Reading a minibinder interface on a VapC toxin

The surface this minibinder covers is a largely hydrophobic stretch of helices and loops, bordered by charged side chains and a few strands. It belongs to the target, a type II toxin-antitoxin system VapC family toxin from Fodinibius. All structures and effects on binding described here come from computation, not experiment.

Target sequence: MSNYVIDASVALKWFIWEEGTEEAHQLLDQLNFFWVPDLFLTEIDAILTKKVRRGELEVSDAFQKRKVFRQLPYKIIPFEEISEFAFHLSTAFPVTFFDATYLAVAVDYEAIFYTADKRLVKGMVDSPFEENIGGLNY

Starting binder: GISESDLSDAEIAFYEMMYEIVKLIYHNTPLTKETLEKYIKILEDHPEVKDGVLDILLDHFNKFN

Predicted structure:
Amino acid sequence: MSNYVIDASVALKWFIWEEGTEEAHQLLDQLNFFWVPDLFLTEIDAILTKKVRRGELEVSDAFQKRKVFRQLPYKIIPFEEISEFAFHLSTAFPVTFFDATYLAVAVDYEAIFYTADKRLVKGMVDSPFEENIGGLNY
Amino acid sequence: GISESDLSDAEIAFYEMMYEIVKLIYHNTPLTKETLEKYIKILEDHPEVKDGVLDILLDHFNKFN
């Protein structure tokens, strides 16, 4: 069993088929723990509402999925606890500030930021935080 | 991070139940009465989230009955 930080794109694969859904579901096949910055919940709502506006998801289905997302046992980390570290990470490494918030949680809580963003993983190779980030393999 | 030894049996059961619920919903798998009763028993140890999770379970259960 492992400790992961997940971003909204990986978590969305749990409820909506995309490339990588099978790999994302493998995270739920054993007792793993998920850590997220509070930004995560905002990003989930942004994605779900966007899919409804585009006609890609029915509003009732989005609402059901939202209920489940909000009941999953995440360890939610307040922005204030990691914001300064995230700022430092984003200025020192090729990561956006939003991705840096996820990475900051992973570093602070000795977890692995598990992401589908292969460019982000590649950008952190040979960094001091290479072990705190890993790619969704598909 | 958290190790499994840091968790009570009740916490482990809750995590595993929630992961099962995600899969049930994704695969549109009917929730049996037996499984619903099992999950309600687990939720007795988790009063802060019981009502929210039960709402999800009953919505899913009622889709097939």

The binder meets the target through its N-terminal loop and its first and third helices. Each round mutates the baseline, meaning the best binder so far, and is judged against it.

Round 1. Binder G1 makes a backbone hydrogen bond with target Y109. In helix 3, G52 grazes target Q71 and I56 rests against target K67, V68 and Q71. What does G1V/G52N/I56L do?

Prediction: It is expected to hurt, so the baseline stays. V1 adds contact with target E110, N52 leans on Q71, and L56 keeps the same partners. With nothing obvious lost, the contacts do not explain the decline.

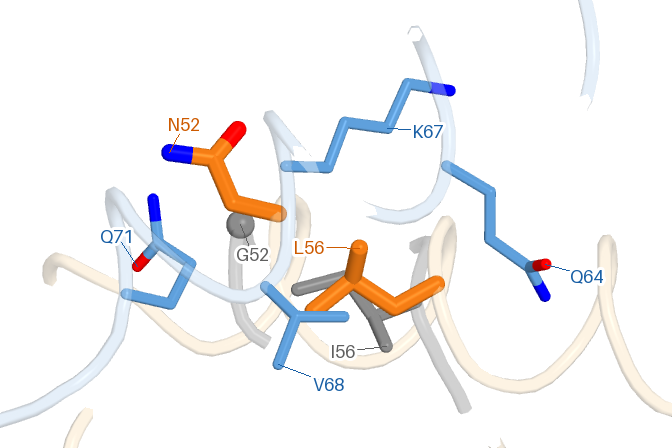
I56L and G52N beside target Q64, K67, V68 and Q71, with old side chains in gray, new ones in orange and target residues in blue. These views use one predicted model apiece and draw its polar contacts as dashes; the text counts only contacts that most of the models share.

Round 2. Binder H60, in helix 3, has no lasting contact with the target. How does H60L fare?

Prediction: The mutation is predicted to be neutral and is not kept. L60 only brushes target Q64, probably too peripheral a contact for added hydrophobicity to matter.

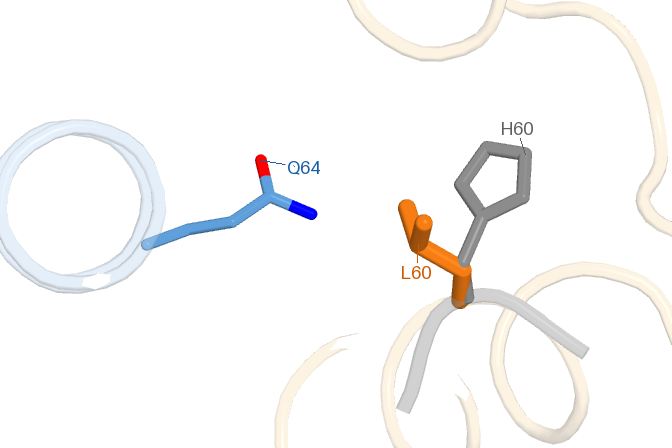
H60L near target Q64.

Round 3. Binder E4, in the loop, touches target M1 and L31. Y15, in helix 1, covers target L31, F33 and P73 and hydrogen-bonds to K75, while K63, in helix 3, skims target Q64. What follows from E4T/Y15Q/K63E?

Prediction: The design is much less likely to bind, by the model, and is dropped. T4 loses L31, Q15 loses the K75 bond, and E63 loses touch with the target. Glutamine may cover the hydrophobic patch poorly, but any of the three mutations could be responsible.

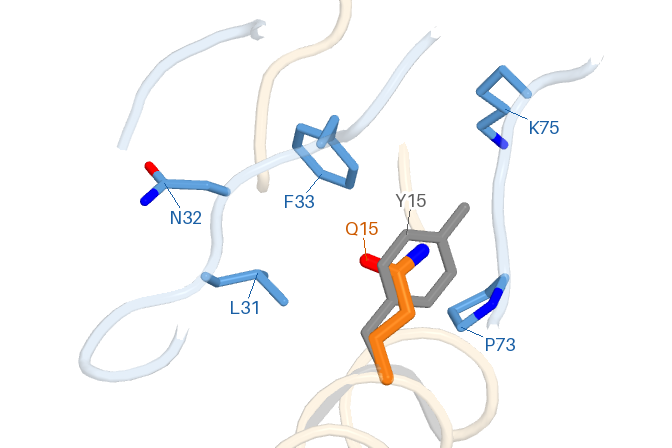
Y15Q with target L31, F33, P73 and K75.

Round 4. In helix 1, binder Y19 lies against target L28, F34 and P73 and hydrogen-bonds to the N32 backbone. Binder Y26 meets target F15, T21 and H25. What is the effect of Y19L/Y26A?

Prediction: The pair is predicted to be strongly deleterious and is discarded. L19 reaches only target L31, and A26 only target F15. Removing both rings probably leaves too much surface uncovered, though their shares cannot be separated.

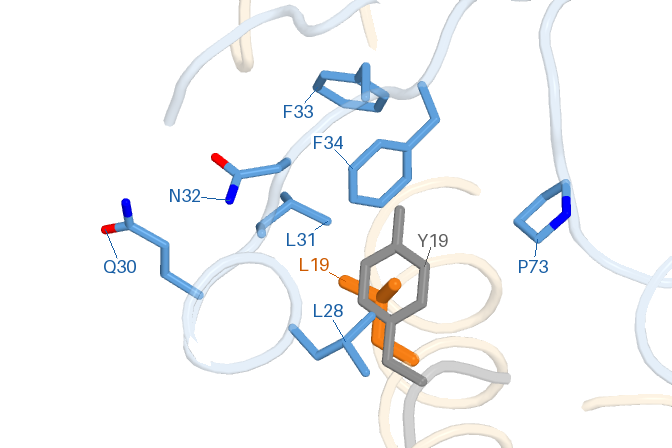
Y19L with target L28, L31, N32, F34 and P73.

Round 5. Binder I2 hydrogen-bonds through its backbone to target N3 and nestles against F33, W35 and K75. Y26 sits by target F15, T21 and H25, and D55, in helix 3, forms a salt bridge with target K67. Where does I2V/Y26F/D55I lead?

Prediction: By the model, this binder is less likely to bind, and the baseline holds. F26 adds target W14, I16 and W17, but V2 loses K75 and I55 cannot pair with the charge of K67. Those losses may outweigh the wider aromatic contact.

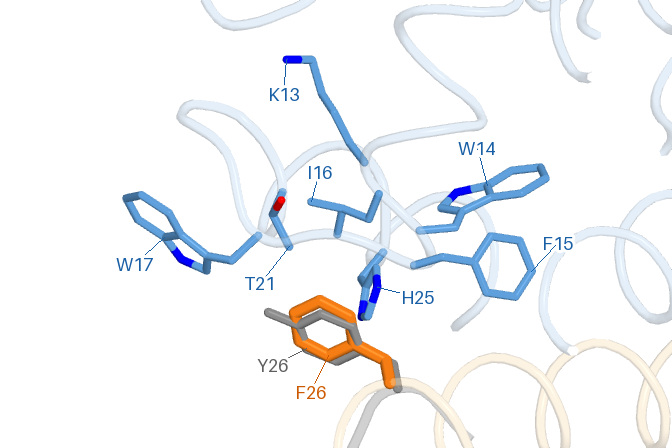
Y26F with target W14, F15, I16, W17, T21 and H25.

Round 6. Binder Y15 covers target L31, F33 and P73 and bonds to K75, while G52 hardly reaches target Q71. What about Y15F/G52K?

Prediction: The pair is expected to help and becomes the baseline. F15 of the binder keeps the hydrophobic contacts without the K75 bond, suggesting that bond is dispensable. K52 lays its long side chain against Q71. Either mutation could supply the gain.

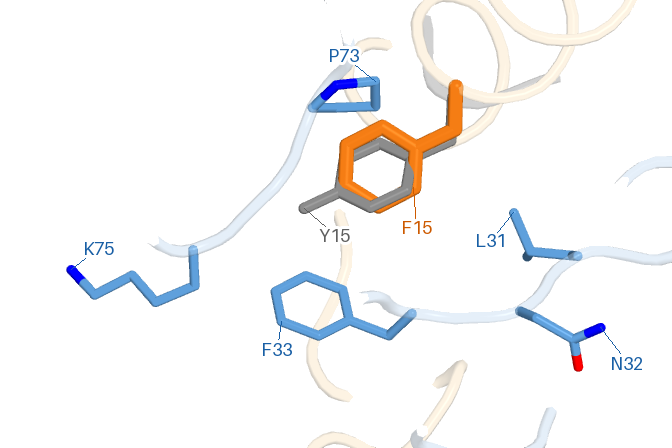
Y15F with target L31, F33, P73 and K75.

Round 7. Binder V49, in helix 3, makes only glancing contact with target Q71. What does V49R bring?

Prediction: This single mutation is predicted to be beneficial and is carried forward. R49 hydrogen-bonds to Q71, including its backbone. Arginine's reach and hydrogen-bond donors likely suit a polar site that valine cannot engage.

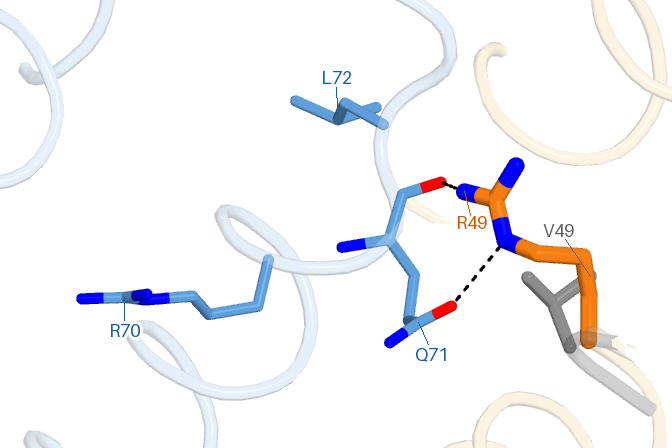
V49R beside target R70, Q71 and L72.

Round 8. Binder I2 sits against target F33 and W35, with its backbone bonded to N3. How does I2M compare?

Prediction: The design is about as likely to bind as before, by the model, so isoleucine stays. M2 keeps the backbone bond and F33, trading W35 for target M1. One hydrophobic contact seems to offset the other.

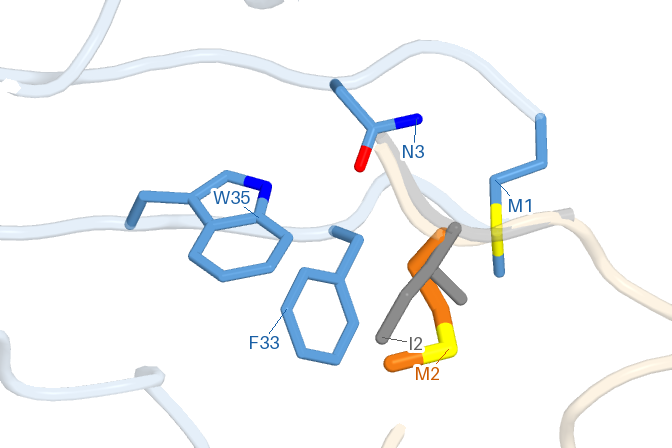
I2M with target M1, N3, F33 and W35.

Round 9. Binder R49 hydrogen-bonds to target Q71 and its backbone. What happens with R49M?

Prediction: Methionine is expected to hurt and is not adopted. It scarcely meets Q71, and binder V53 loses its contact there too. A long side chain without polar donors appears insufficient.

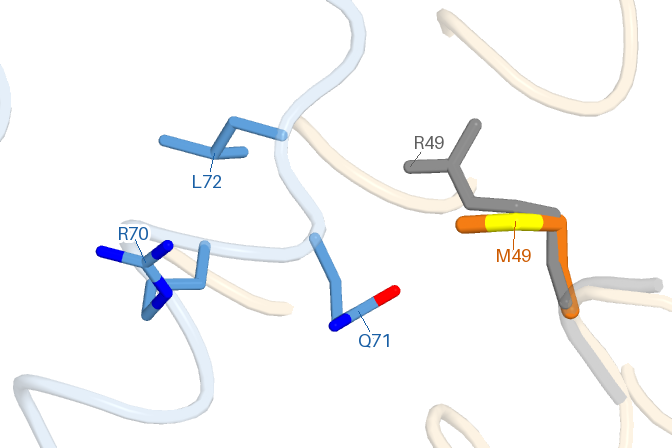
R49M beside target R70, Q71 and L72.

Round 10. Binder I2 engages target N3, F33 and W35, and E4 touches target L31. Y19 spans target L28, F34 and P73 and bonds to the N32 backbone. What comes of I2T/E4L/Y19V?

Prediction: A strongly deleterious effect is predicted, and the baseline stands. T2 loses the N3 bond, L4 shifts to target M1, and V19 retains only L28. The backbone bond from binder G1 to target Y109 also disappears. Losing Y19 is a plausible cause, as in round 4, but so is the loosened loop.

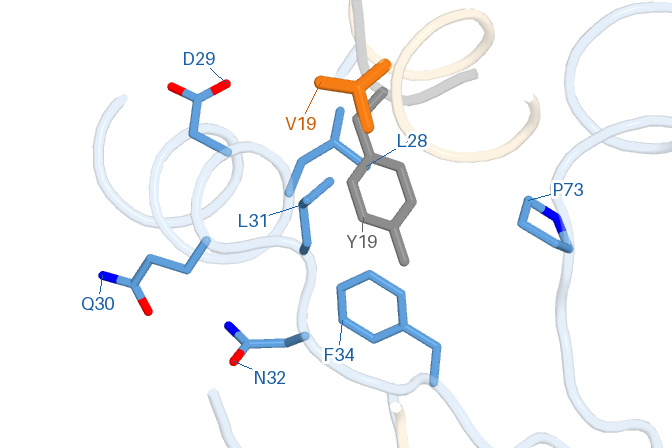
Y19V with target L28, N32, F34 and P73.

Round 11. In helix 1, binder I25 touches target F15, and Y26 meets target F15, W17, T21 and H25. Binder K52 rests on target Q71. How does I25A/Y26M/K52E do?

Prediction: The result is less likely to bind, by the model, and is set aside. A25 loses contact, while E52 still meets Q71. M26 gives up T21 but gains target W14, I16 and a backbone bond to W17. Reduced hydrophobic bulk or the charge reversal could be the cost.

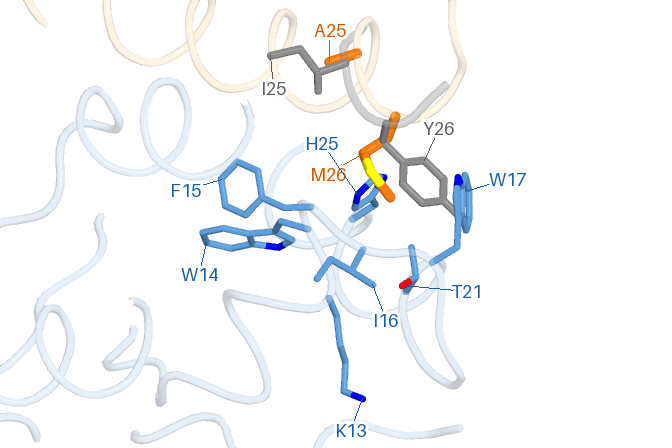
Y26M and I25A with target W14, F15, I16, W17, T21 and H25.

Round 12. Binder Y26 lies among target F15, W17, T21 and H25. What does Y26L do alone?

Prediction: Leucine is predicted to be deleterious, so tyrosine remains. L26 picks up target W14 and I16 but loses T21, and binder I25 parts from target F15. Tyrosine's shape probably fits this aromatic patch better, even though leucine has more neighbors.

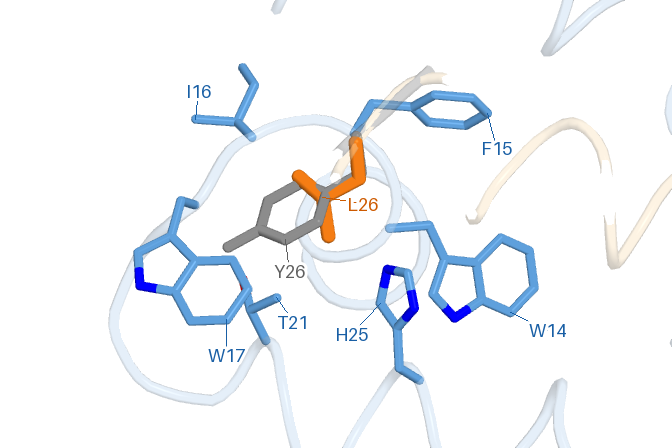
Y26L with target W14, F15, I16, W17, T21 and H25.

Round 13. Binder K23, in helix 1, lies along target L28 and forms a salt bridge with D29, while R49 bonds to target Q71. What is the outcome of K23W/R49H?

Prediction: These mutations are expected to hurt and are left behind. W23 merely skims target H25, and H49 hardly reaches Q71. The lost salt bridge and lost hydrogen bonds may both contribute.

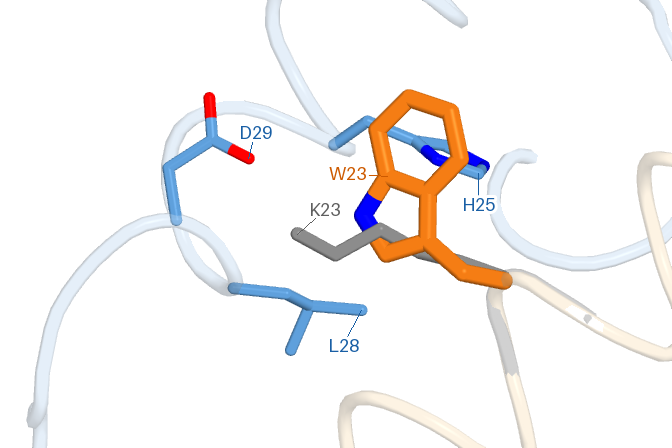
K23W near target H25, L28 and D29.

Round 14. Binder G1 bonds to the backbone of target Y109, D55 pairs with target K67, and I56 contacts target K67, V68 and Q71. What does G1L/D55A/I56V yield?

Prediction: By the model, the binder is far less likely to bind, and it is not retained. L1 keeps the backbone bond and adds target N3, but A55 loses the salt bridge and V56 no longer reaches Q71. A weaker grip by helix 3 is a reasonable inference.

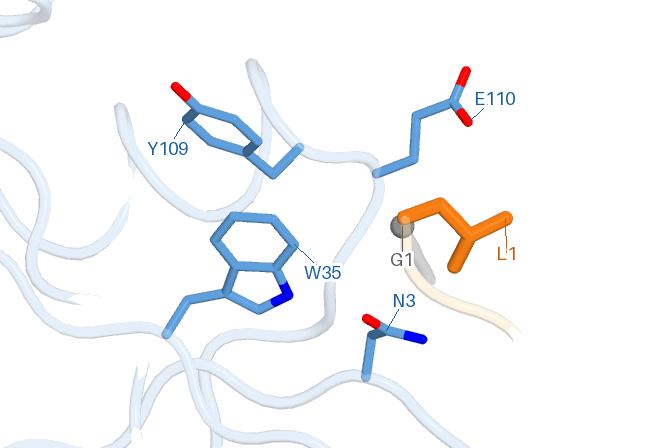
G1L with target N3, W35, Y109 and E110.

Round 15. Binder H60 lies just within reach of target Q64. What is the effect of H60E?

Prediction: A neutral effect is predicted, leaving the baseline unchanged. E60 hydrogen-bonds to Q64, but a bond at the rim may do little more than replace one with water.

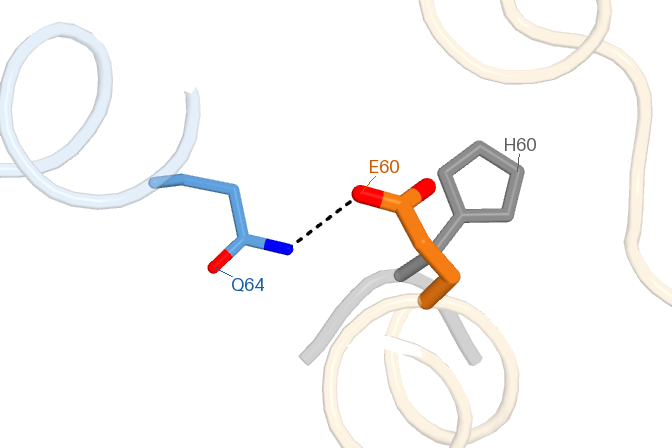
H60E near target Q64.

Round 16. Binder R49 holds target Q71 through hydrogen bonds. How does R49L fare?

Prediction: Leucine is expected to hurt badly, and arginine stays. L49 makes no persistent contact, and binder I25 loses target F15. This again suggests a need for long polar reach, though the contacts do not fully explain why leucine does worse than methionine.

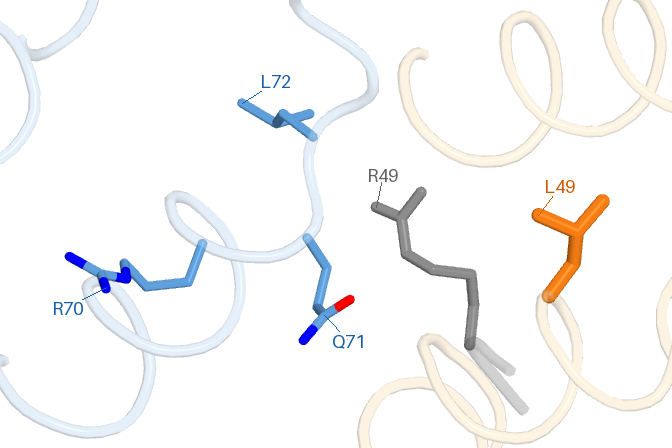
R49L beside target R70, Q71 and L72.

Round 17. Binder K23 meets target L28 and D29, I25 touches target F15, and I56 lies against target K67, V68 and Q71. What follows from K23A/I25P/I56V?

Prediction: The combination is predicted to be severely deleterious and is dropped. No reliable bound arrangement emerges, so new contacts cannot be read. Proline may disrupt helix 1, while the other mutations remove a charge and trim a hydrophobic side chain.

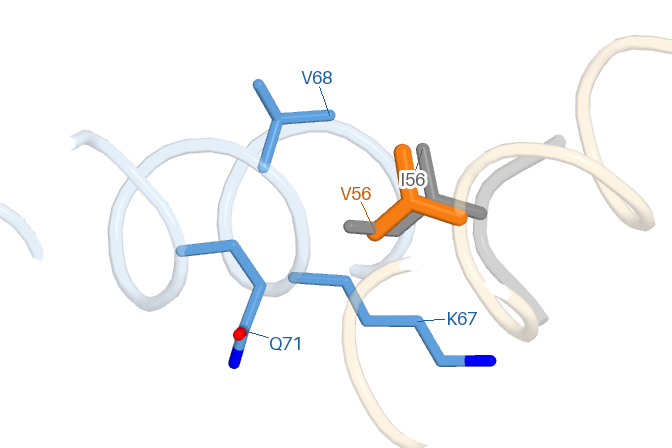
I56V with target K67, V68 and Q71.

Round 18. Binder G1 bonds to the backbone of target Y109, and binder F15 covers target L31, F33 and P73. D59, in helix 3, pairs with target K67. What does G1P/F15K/D59E do?

Prediction: The design is more likely to bind, by the model, and becomes the baseline. P1 trades the Y109 bond for contact with target E110. K15 keeps the hydrophobic partners, presumably through its carbon chain, and bonds to the L31 backbone. The longer E59 keeps the salt bridge and reaches target Q64. No one mutation can claim the gain.

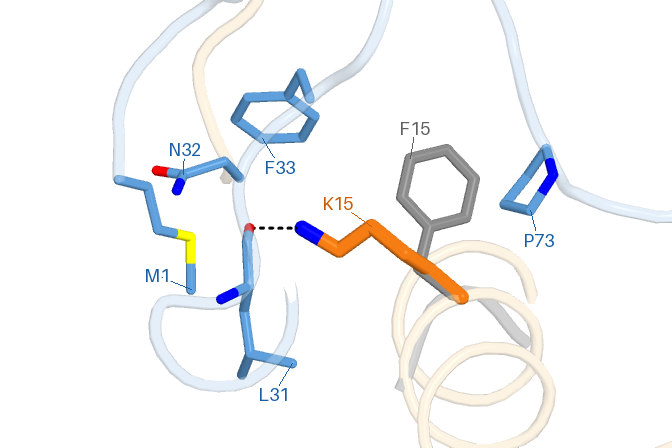
F15K with target L31, N32, F33 and P73.

Round 19. Binder M18, in helix 1, contacts target Q71, L72 and P73, while Y26 meets target W14, F15, W17, T21 and H25. What comes of M18F/Y26S?

Prediction: The pair is expected to hurt and is not kept. F18 adds target V68, and S26 hydrogen-bonds to target W14, W17 and H25, but binder K15 loses its bond to target L31. The new polar bonds may not repay the loss of tyrosine's ring, although F18 could share the blame.

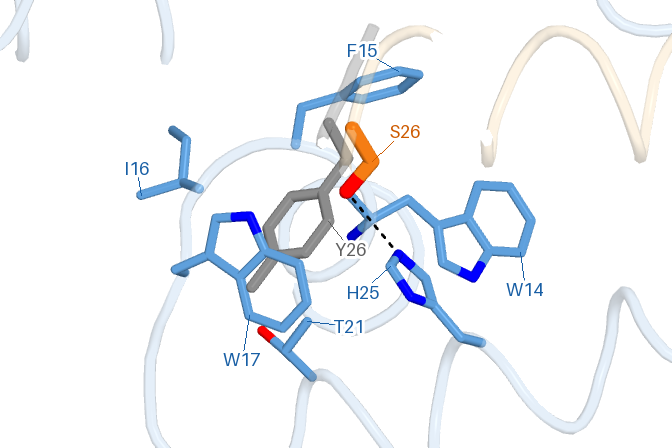
Y26S with target W14, F15, W17, T21 and H25.

The best design is the baseline from round 18, carrying G1P/Y15K/V49R/G52K/D59E. By the model, it is much more likely to bind than the start, and its interface is predicted with confidence.

Final binder: PISESDLSDAEIAFKEMMYEIVKLIYHNTPLTKETLEKYIKILEDHPERKDKVLDILLEHFNKFN

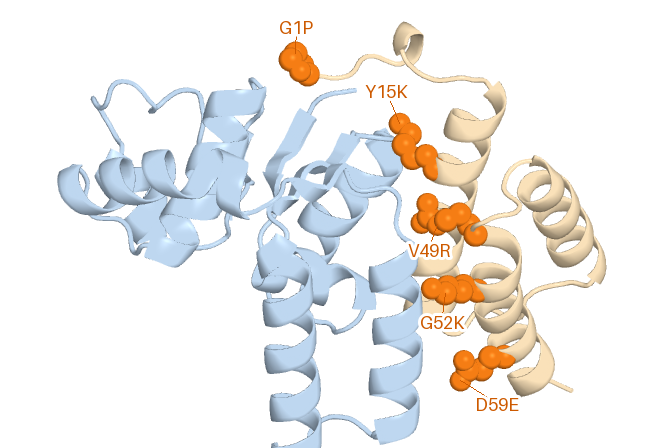
The whole final complex, with the target in pale blue, the binder in pale orange and side chains that differ from the start as orange spheres.

The predictions favor a hydrophobic center on helix 1, where binder M18, Y19 and V22 cover target L28, L72 and P73, and Y26 meets target W14, F15 and W17. Both tyrosines look worth keeping, although only Y26 is tested alone. Position 15 appears to accept a ring or a long lysine across target L31, F33 and P73. In the loop, position 2 accepts isoleucine or methionine beside target F33.

Around that center, the clearest predicted preference is arginine at binder position 49, bonding to target Q71. The better designs also keep K23 opposite target D29, acids at 55 and 59 opposite target K67, and I56 against target V68, though this evidence comes from combined mutations. Position 60 seems indifferent. The predictions argue against hydrophobic residues at 49, shrinking the tyrosines, removing the salt bridges and putting proline inside helix 1.